Client: The target is a DUF2911 domain-containing protein, with this sequence: MKRLLLSFGLAALVTASTFSASAQMKKKAPLSPPEQVSAMANGQTISIKYSSPRVRGREGHIFGPGGLISHDVHYPVWRAGANAATTLTTTADLTIGHLEVPKGTYTLFVNIKDPNHWVLIVNKETGEWGLAYKAADDLGSVPMHMHKPKHMIEDLVWKIKINDQGKGKLVLAWENHKASVPFRMH

The starting design is a 64-residue minibinder: SIERLRRLLANPKFREALALFIQALREYIAARRSGSPAAIKAARRELEIRYDDLEDEAFNVPDN

A model of the two together, with the target as the first chain:
Amino acid sequence: MKRLLLSFGLAALVTASTFSASAQMKKKAPLSPPEQVSAMANGQTISIKYSSPRVRGREGHIFGPGGLISHDVHYPVWRAGANAATTLTTTADLTIGHLEVPKGTYTLFVNIKDPNHWVLIVNKETGEWGLAYKAADDLGSVPMHMHKPKHMIEDLVWKIKINDQGKGKLVLAWENHKASVPFRMH
Amino acid sequence: SIERLRRLLANPKFREALALFIQALREYIAARRSGSPAAIKAARRELEIRYDDLEDEAFNVPDN
Repeated sequence: MKRLLLSFGLAALVTASTFSASAQMKKKAPLSPPEQVSAMANGQTISIKYSSPRVRGREGHIFGPGGLISHDVHYPVWRAGANAATTLTTTADLTIGHLEVPKGTYTLFVNIKDPNHWVLIVNKETGEWGLAYKAADDLGSVPMHMHKPKHMIEDLVWKIKINDQGKGKLVLAWENHKASVPFRMH
Repeated sequence: SIERLRRLLANPKFREALALFIQALREYIAARRSGSPAAIKAARRELEIRYDDLEDEAFNVPDN
């Protein structure tokens, strides 16, 4: 909001001429479409709902100082998505890295302060207000394993992999960063 | 800056995103006046989408 306030004042001047057109422009697809990924083991489900931002020709300008994400209000704590909060839902208790995560719904954030050592944050917020990060609501945090993807990744993606013994990993990848954390479903 | 704003307004994608944001803001105001919690929630979600899209388009416009 803050960096667009000057544009909003000028937008008021333009509004009269563009307002009729904007009434016809509803329902345009978001630049960051909604996505969901799920996995199942032994009748139990783990899923992540998120919105997937695109690089859009801005390679090298997503992460780090002056990058797209540096404008997030809680930077370097990042919502690891766009629009709505990134949420994790599990029907079973999990251990993510060393962190015990009871069954339920949580919001995911990632601390990206160190580009070589991202930290997954599991937040207890259970509503649709996960855009408002409060450290007091953190259940805990887990260091992530960093990998360099083979190719630049255009669409931010979450993946969940799990075997029939309930052992798995969560993977987050975008642009030139790929991070993972092991988990066990109980 | 005024120069930055001029470049933004010269960009067709930014103008489109701005129009959508303004419309979402007007609909949010109308939903607030209606007092309907469901209408407010839906309008706020749309406003958040259009705000993020507008920021994304602004970032995609070169500074100079």

Consultant: The structures and binding outcomes here are all computational predictions, not experimental measurements.

Client: What does R45E do in the binder's third helix?

Consultant: Arg45 only grazes the target's Ala84. With the substitution, the modelled interface improves, and this variant becomes the current lead. Glu45 has no steady partner, but the binder shifts and its Glu48 settles against the target's Asn83, so the benefit may be indirect.

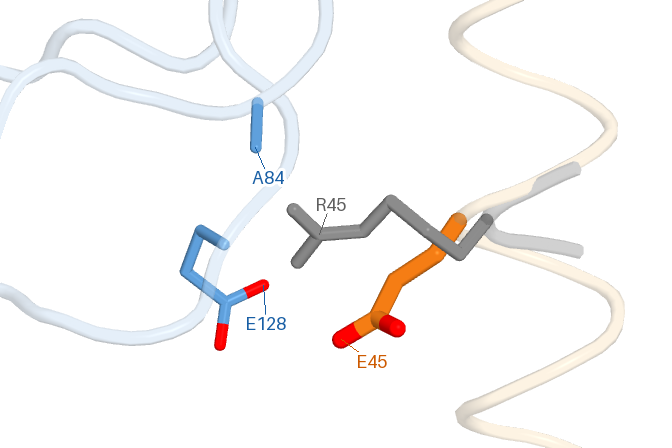
R45E is shown with the old side chain in gray, the new one in orange, and target residues Ala84 and Glu128 in blue. Dashes in these pictures mark polar contacts in a single prediction; the text counts only contacts that most of the models share.

Client: What about R44I and D56W together, on the same helix?

Consultant: Arg44 rests against the target's Trp129, while Asp56 touches target Leu31 and forms salt bridges with Arg56 and Arg58. This variant is expected to be a far weaker binder and is dropped. It has no reliable modelled placement. Swapping a carboxylate that pairs with two arginines for a bulky ring is a plausible cause, though R44I may contribute.

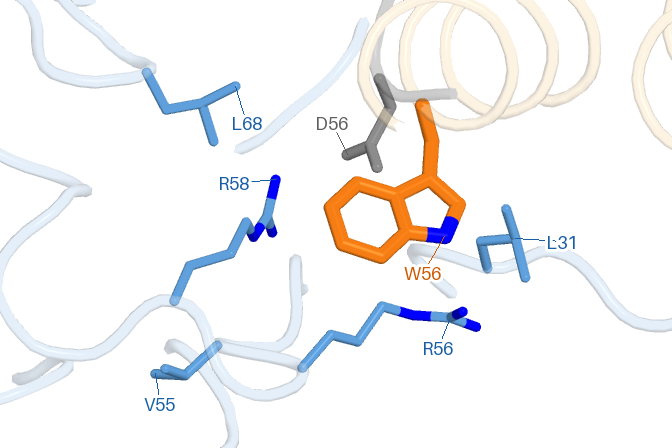
D56W is shown with target residues Leu31, Val55, Arg56, Arg58 and Leu68.

Client: How does D52A fare, also in helix 3?

Consultant: Asp52 makes a salt bridge with the target's Arg79 and a hydrogen bond to the backbone of its Asn83. Alanine is expected to hurt badly, so aspartate stays. Ala52 only brushes Asn83, and as the binder moves, its Glu48 and Ile49 lose their packing there. The carboxylate probably anchors this stretch of helix.

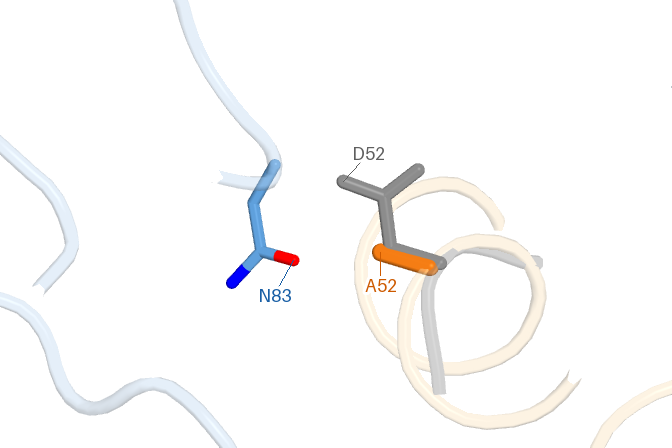
D52A appears beside target Asn83, with the old binder laid onto the new pose.

Client: And L20D in helix 2, combined with E48G in helix 3?

Consultant: Leu20 lies against the target's Met25 and Lys28, and Glu48 against its Asn83 and Trp129. Predicted binding is essentially unchanged, and the current lead stands. In a shifted pose, Asp20 forms a salt bridge with Lys28, binder Arg50 leans on that lysine, and Gly48 hardly reaches Trp129. Gains and losses may cancel.

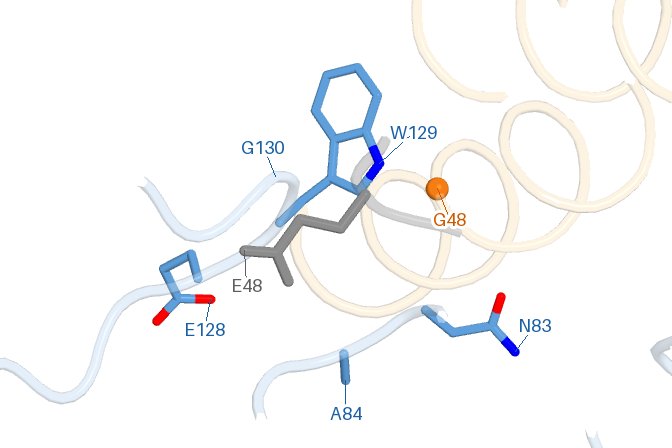
E48G is shown with target residues Asn83, Ala84, Glu128, Trp129 and Gly130.

Client: What happens with K13E in helix 2 plus E48Q?

Consultant: Lys13 has no lasting target contact, and Glu48 still touches the target's Asn83 and Trp129. The variant is expected to be a stronger binder, so both substitutions enter the current lead. Glu13 also lacks a partner, while Gln48 sits against target Asn83 and Leu131. A neutral amide may suit that patch, but this pair alone cannot assign the credit.

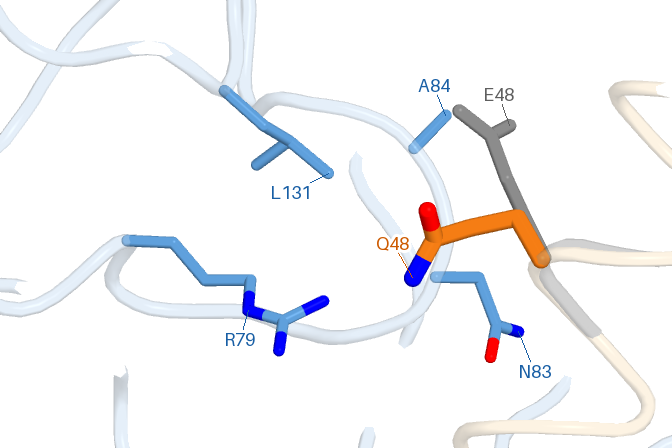
E48Q appears with target Arg79, Asn83, Ala84 and Leu131, the old binder overlaid on the new pose.

Client: What if Q48E restores the glutamate, with Glu13 kept?

Consultant: Gln48 contacts the target's Asn83 and Leu131. The modelled interface deteriorates on reversal, so glutamine is retained. Glu48 lies against target Trp129 instead, the pose changes, and binder Arg44 loses its salt bridge to target Glu128. This isolates a contribution from Gln48, perhaps because it packs without bringing negative charge toward Glu128.

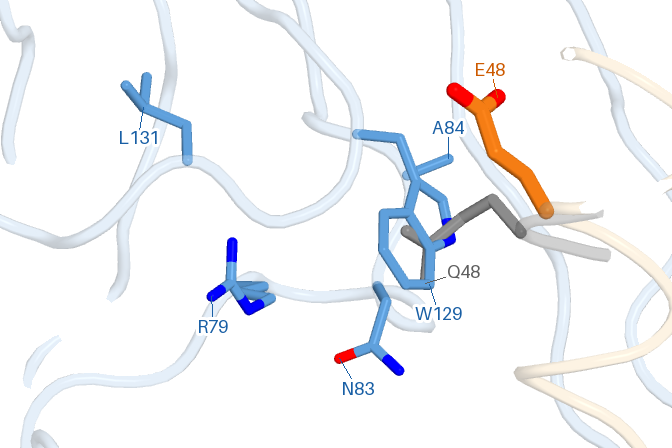
Q48E is shown with target residues Arg79, Asn83, Ala84, Trp129 and Leu131.

Client: How about R50A with E55M, both in helix 3?

Consultant: Arg50 donates a hydrogen bond to the backbone of target Lys28, and Glu55 skims the target's Leu4 and His71. Together the substitutions are expected to hurt, and neither is kept. Neither new residue holds a steady contact. The binder shifts, its Tyr51 meeting target Trp129 and its Phe59 leaving target His61. The lost hydrogen bond may matter, but the two effects cannot be separated.

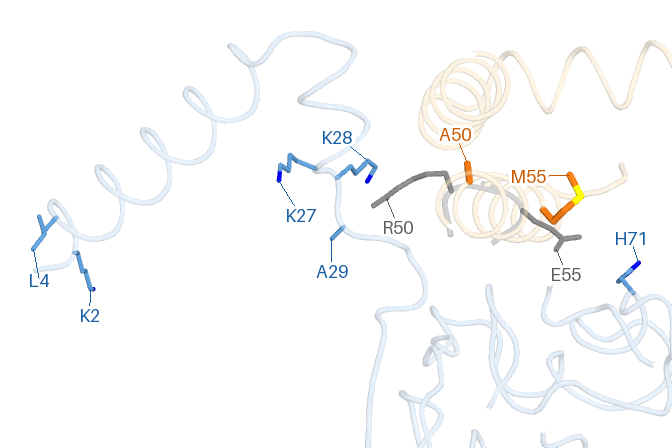
R50A and E55M are shown with target residues including Leu4, Lys28 and His71.

Client: What does aspartate do at position 48, as Q48D?

Consultant: It replaces the glutamine lying against target Asn83 and Leu131. The modelled interface deteriorates sharply, and Gln48 stays. Asp48 touches the target's Trp129 and sits close to its Glu128. In the altered pose, binder Asp52 gains packing against Asn83 while Ile49 loses it, and binder Phe59 parts from target His61. Charge repulsion is a likely cause. Both acids trail glutamine, while the earlier glycine may have traded away charge and packing together.

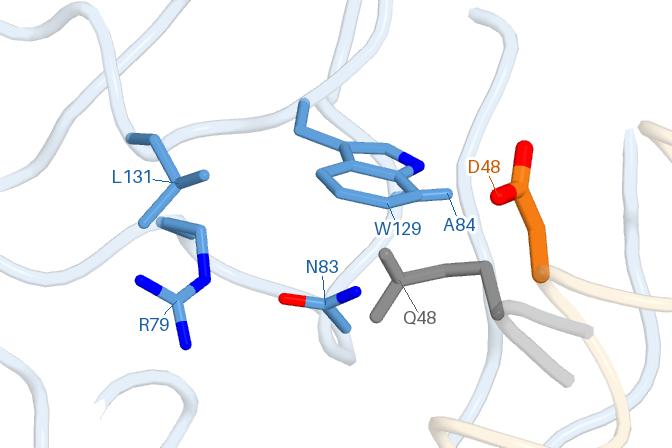
Q48D is shown among target residues Arg79, Asn83, Ala84, Trp129 and Leu131.

Client: And the helix 3 pair E46D and D56F?

Consultant: Glu46 rests on the target's Lys27. Asp56 touches target Leu31, pairs with Arg56 and Arg58, and has a backbone hydrogen bond to the latter. A much weaker binder is expected, so the current lead is unchanged. No dependable bound arrangement emerges. Both variants with an aromatic at binder position 56 behave this way, suggesting the salt bridges matter, although each carries a second substitution.

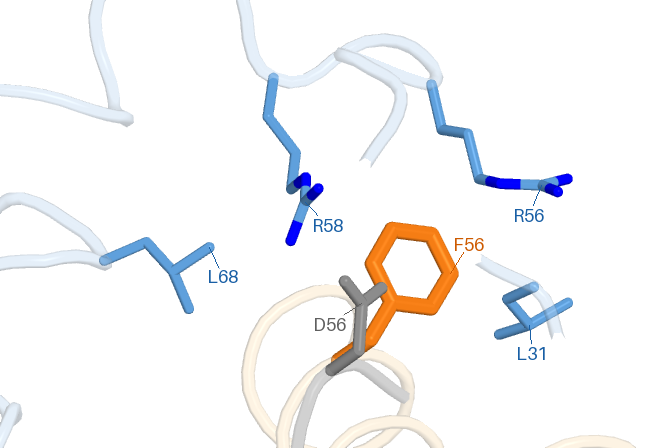
D56F is shown with target residues Leu31, Arg56, Arg58 and Leu68.

Client: What comes of Y51F, which removes a hydroxyl from helix 3?

Consultant: Tyr51 lies against the target's Met1. The substitution is expected to make little difference and is not adopted. The binder repositions, and Phe51 has no consistent target contact, which suggests that neither the hydroxyl nor the Met1 contact contributes much.

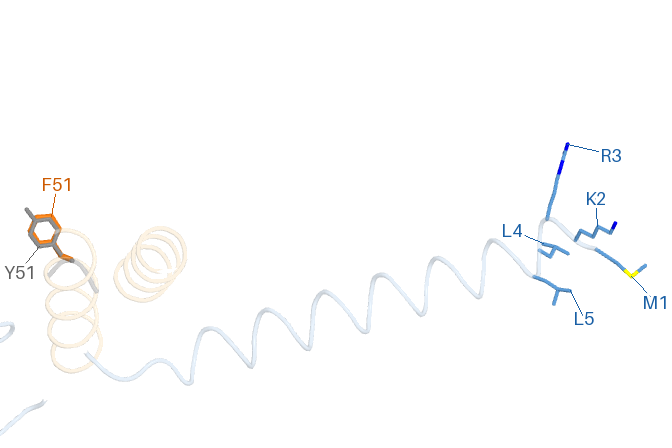
Y51F is shown with target residues Met1 through Leu5.

Client: What about F59I, toward the end of that helix?

Consultant: Phe59 nestles among the target's Arg58, His61, Gly67, Leu68 and His71. Isoleucine is expected to hurt, so phenylalanine remains. The pose shifts, and Ile59 reaches only Leu68 and His71. A shorter side chain, branched close to the backbone, probably fits this patch less well.

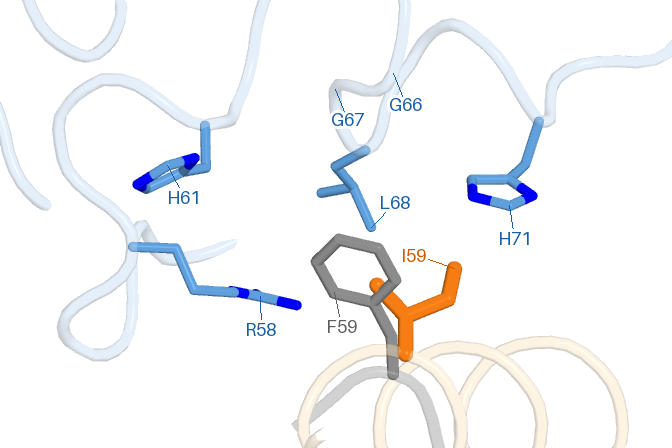
F59I is shown with target residues including Arg58, His61, Leu68 and His71.

Client: How does the charge reversal E55K turn out?

Consultant: Glu55 makes only glancing contact with the target's Leu4 and His71. The modelled interface improves, and Lys55 joins the current lead. The binder shifts and places the lysine near target Arg79, a pairing of like charges that would normally be unfavorable. The contacts do not explain this gain.

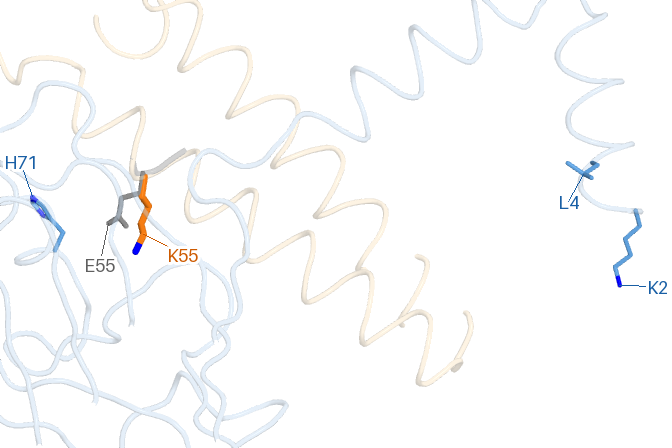
E55K is shown with target residues Lys2, Leu4 and His71.

Client: What is the effect of I49S in helix 3?

Consultant: Ile49 fits against the target's Pro30 and Asn83. The serine variant is expected to be a far weaker binder and is set aside. Ser49 still touches Asn83 but no longer Pro30. A small polar side chain probably cannot replace the hydrophobic surface that isoleucine offers the proline ring.

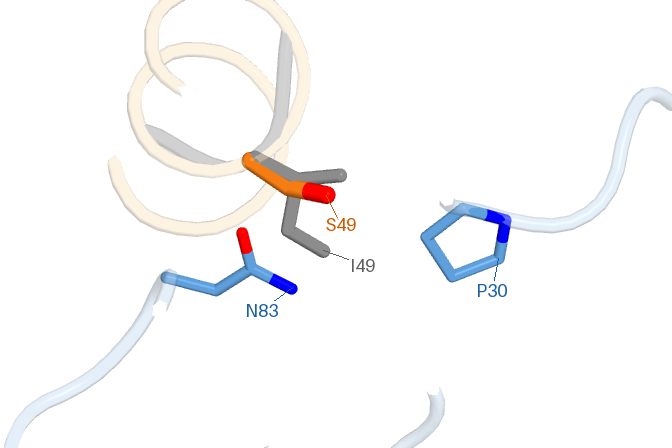
I49S appears with target Pro30 and Asn83, the old binder laid onto the new pose.

Client: And N60W, farther along the helix?

Consultant: Asn60 lightly brushes the target's Arg56 and Arg58. With tryptophan, the modelled interface deteriorates markedly, so Asn60 is kept. Trp60 lies across target Arg56, Gly57 and Arg58, the pose moves, and binder Lys55 gains a salt bridge to target Asp72. These added contacts do not account for the loss, though the large ring might disturb how the arginines meet the binder's acidic residues.

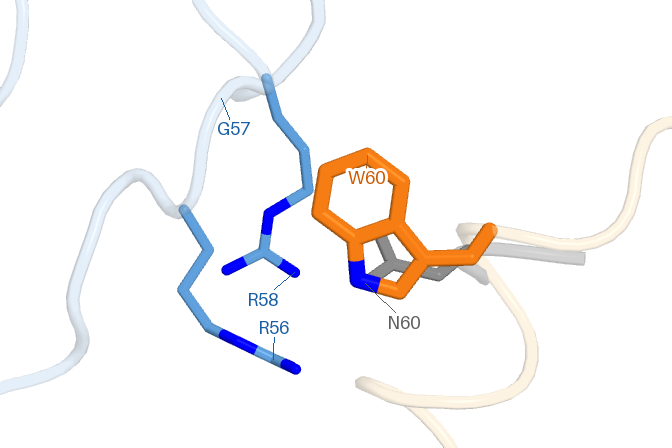
N60W is shown with target residues Arg56, Gly57 and Arg58.

Client: What does D53I do on the same helix?

Consultant: Asp53 sits against the target's Pro30 and Leu31 and accepts a hydrogen bond from the Leu31 backbone. The substitution is expected to hurt severely and is not carried forward. The variant cannot be placed on the target with confidence. An isoleucine side chain cannot make that hydrogen bond, which probably helps align the helix with this loop.

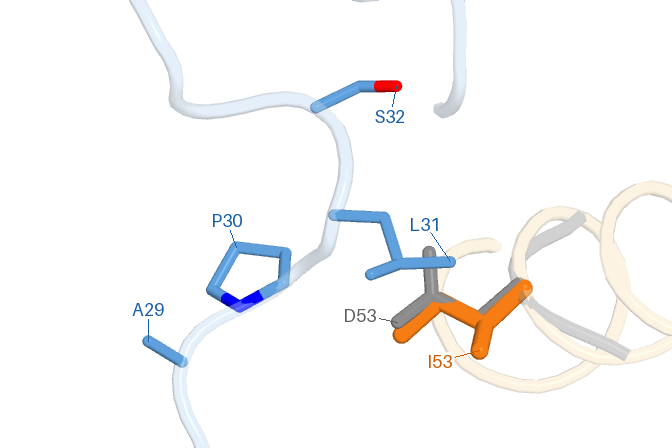
D53I appears with target Ala29, Pro30, Leu31 and Ser32, the variant laid onto the earlier design's pose.

Client: How about A10R in helix 1 with Q23E in helix 2?

Consultant: Neither Ala10 nor Gln23 steadily contacts the target. The modelled interface holds about level, and the current lead stays. Arg10 finds no partner and Glu23 just grazes target Ser22, so both positions are probably peripheral.

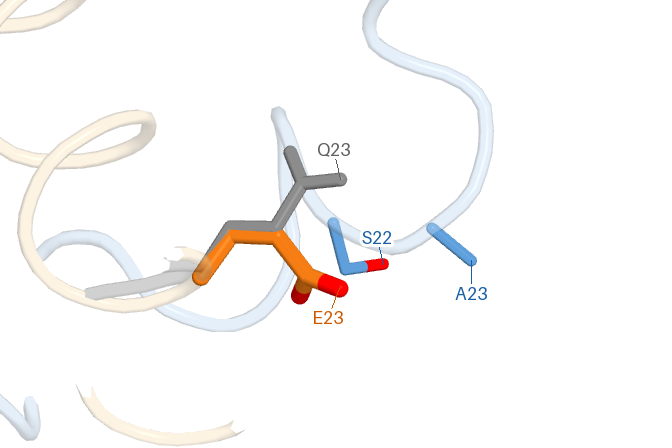
Q23E appears with target Ser22 and Ala23, the old binder overlaid on the new pose.

Client: What happens with F59M?

Consultant: In the current lead, Phe59 contacts the target's Arg58, Gly67, Leu68 and His71. The variant is expected to bind about equally well and is not adopted. Met59 touches Leu68 and His71, as isoleucine did. Elsewhere, binder Arg50 and Asn60 gain packing against target Lys28 and Arg56, respectively, and binder Asp56 gains a backbone hydrogen bond to target Arg58. Methionine's length and flexibility may allow a fit that isoleucine does not.

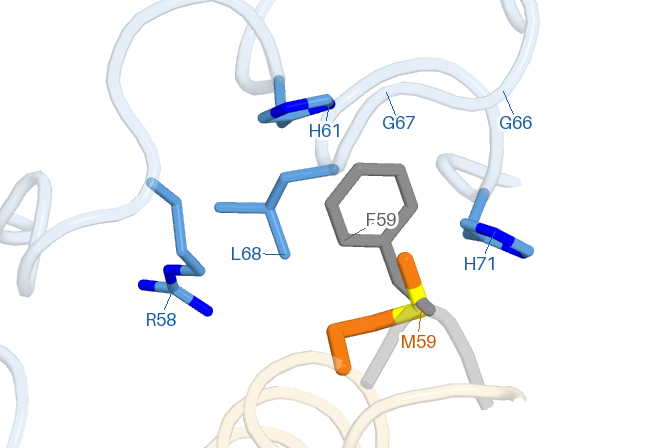
F59M is shown with target residues including Arg58, Gly67, Leu68 and His71.

Client: Which design comes out best overall?

Consultant: The one carrying K13E, R45E, E48Q and E55K, which is expected to be a far stronger binder than the start and has a confidently modelled interface. Its sequence is: SIERLRRLLANPEFREALALFIQALREYIAARRSGSPAAIKAAREELQIRYDDLKDEAFNVPDN

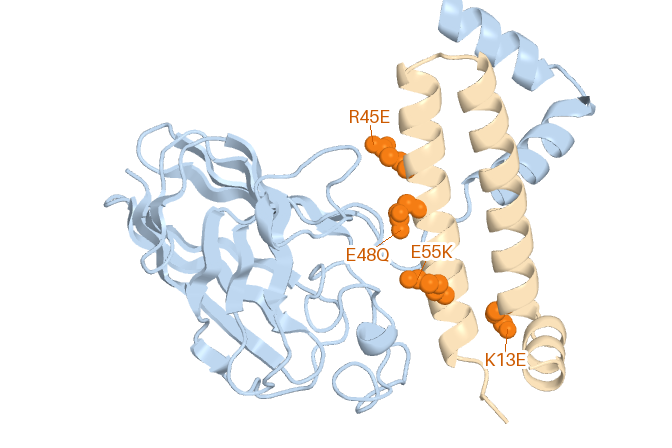
The whole final complex is shown with the target in pale blue, the binder in pale orange, and the side chains that differ from the start as orange spheres.

Client: What does this target want from a binder?

Consultant: The predictions favor a helix that presents precisely placed acidic side chains to the target's loops. Binder Asp52 engages target Arg79 and the Asn83 backbone, and binder Asp53 holds the target's Leu31 backbone. Binder Asp56 pairs with target Arg56 and Arg58, though its importance is inferred from double substitutions. Binder Glu57 also pairs with Arg56, but no variant probes it.

Around these acids, the predictions favor hydrophobic bulk at binder position 49, against target Pro30, and phenylalanine or methionine at 59, against target Leu68 and His71. At 48 they favor neutral glutamine, reaching target Asn83 and Leu131. The binder's Glu16, Leu20 and Arg50 gather around target Lys28, and its Arg44 pairs with target Glu128, although their individual contributions are unresolved. Glu45 and Lys55 are preferred without a direct contact that explains why.

The predictions argue against nonpolar replacements for the three aspartates, an acid at 48, serine at 49, isoleucine at 59 and a bulky ring at 60. They favor keeping the central salt bridges, backbone hydrogen bonds and hydrophobic packing intact while adjusting charge at their edges.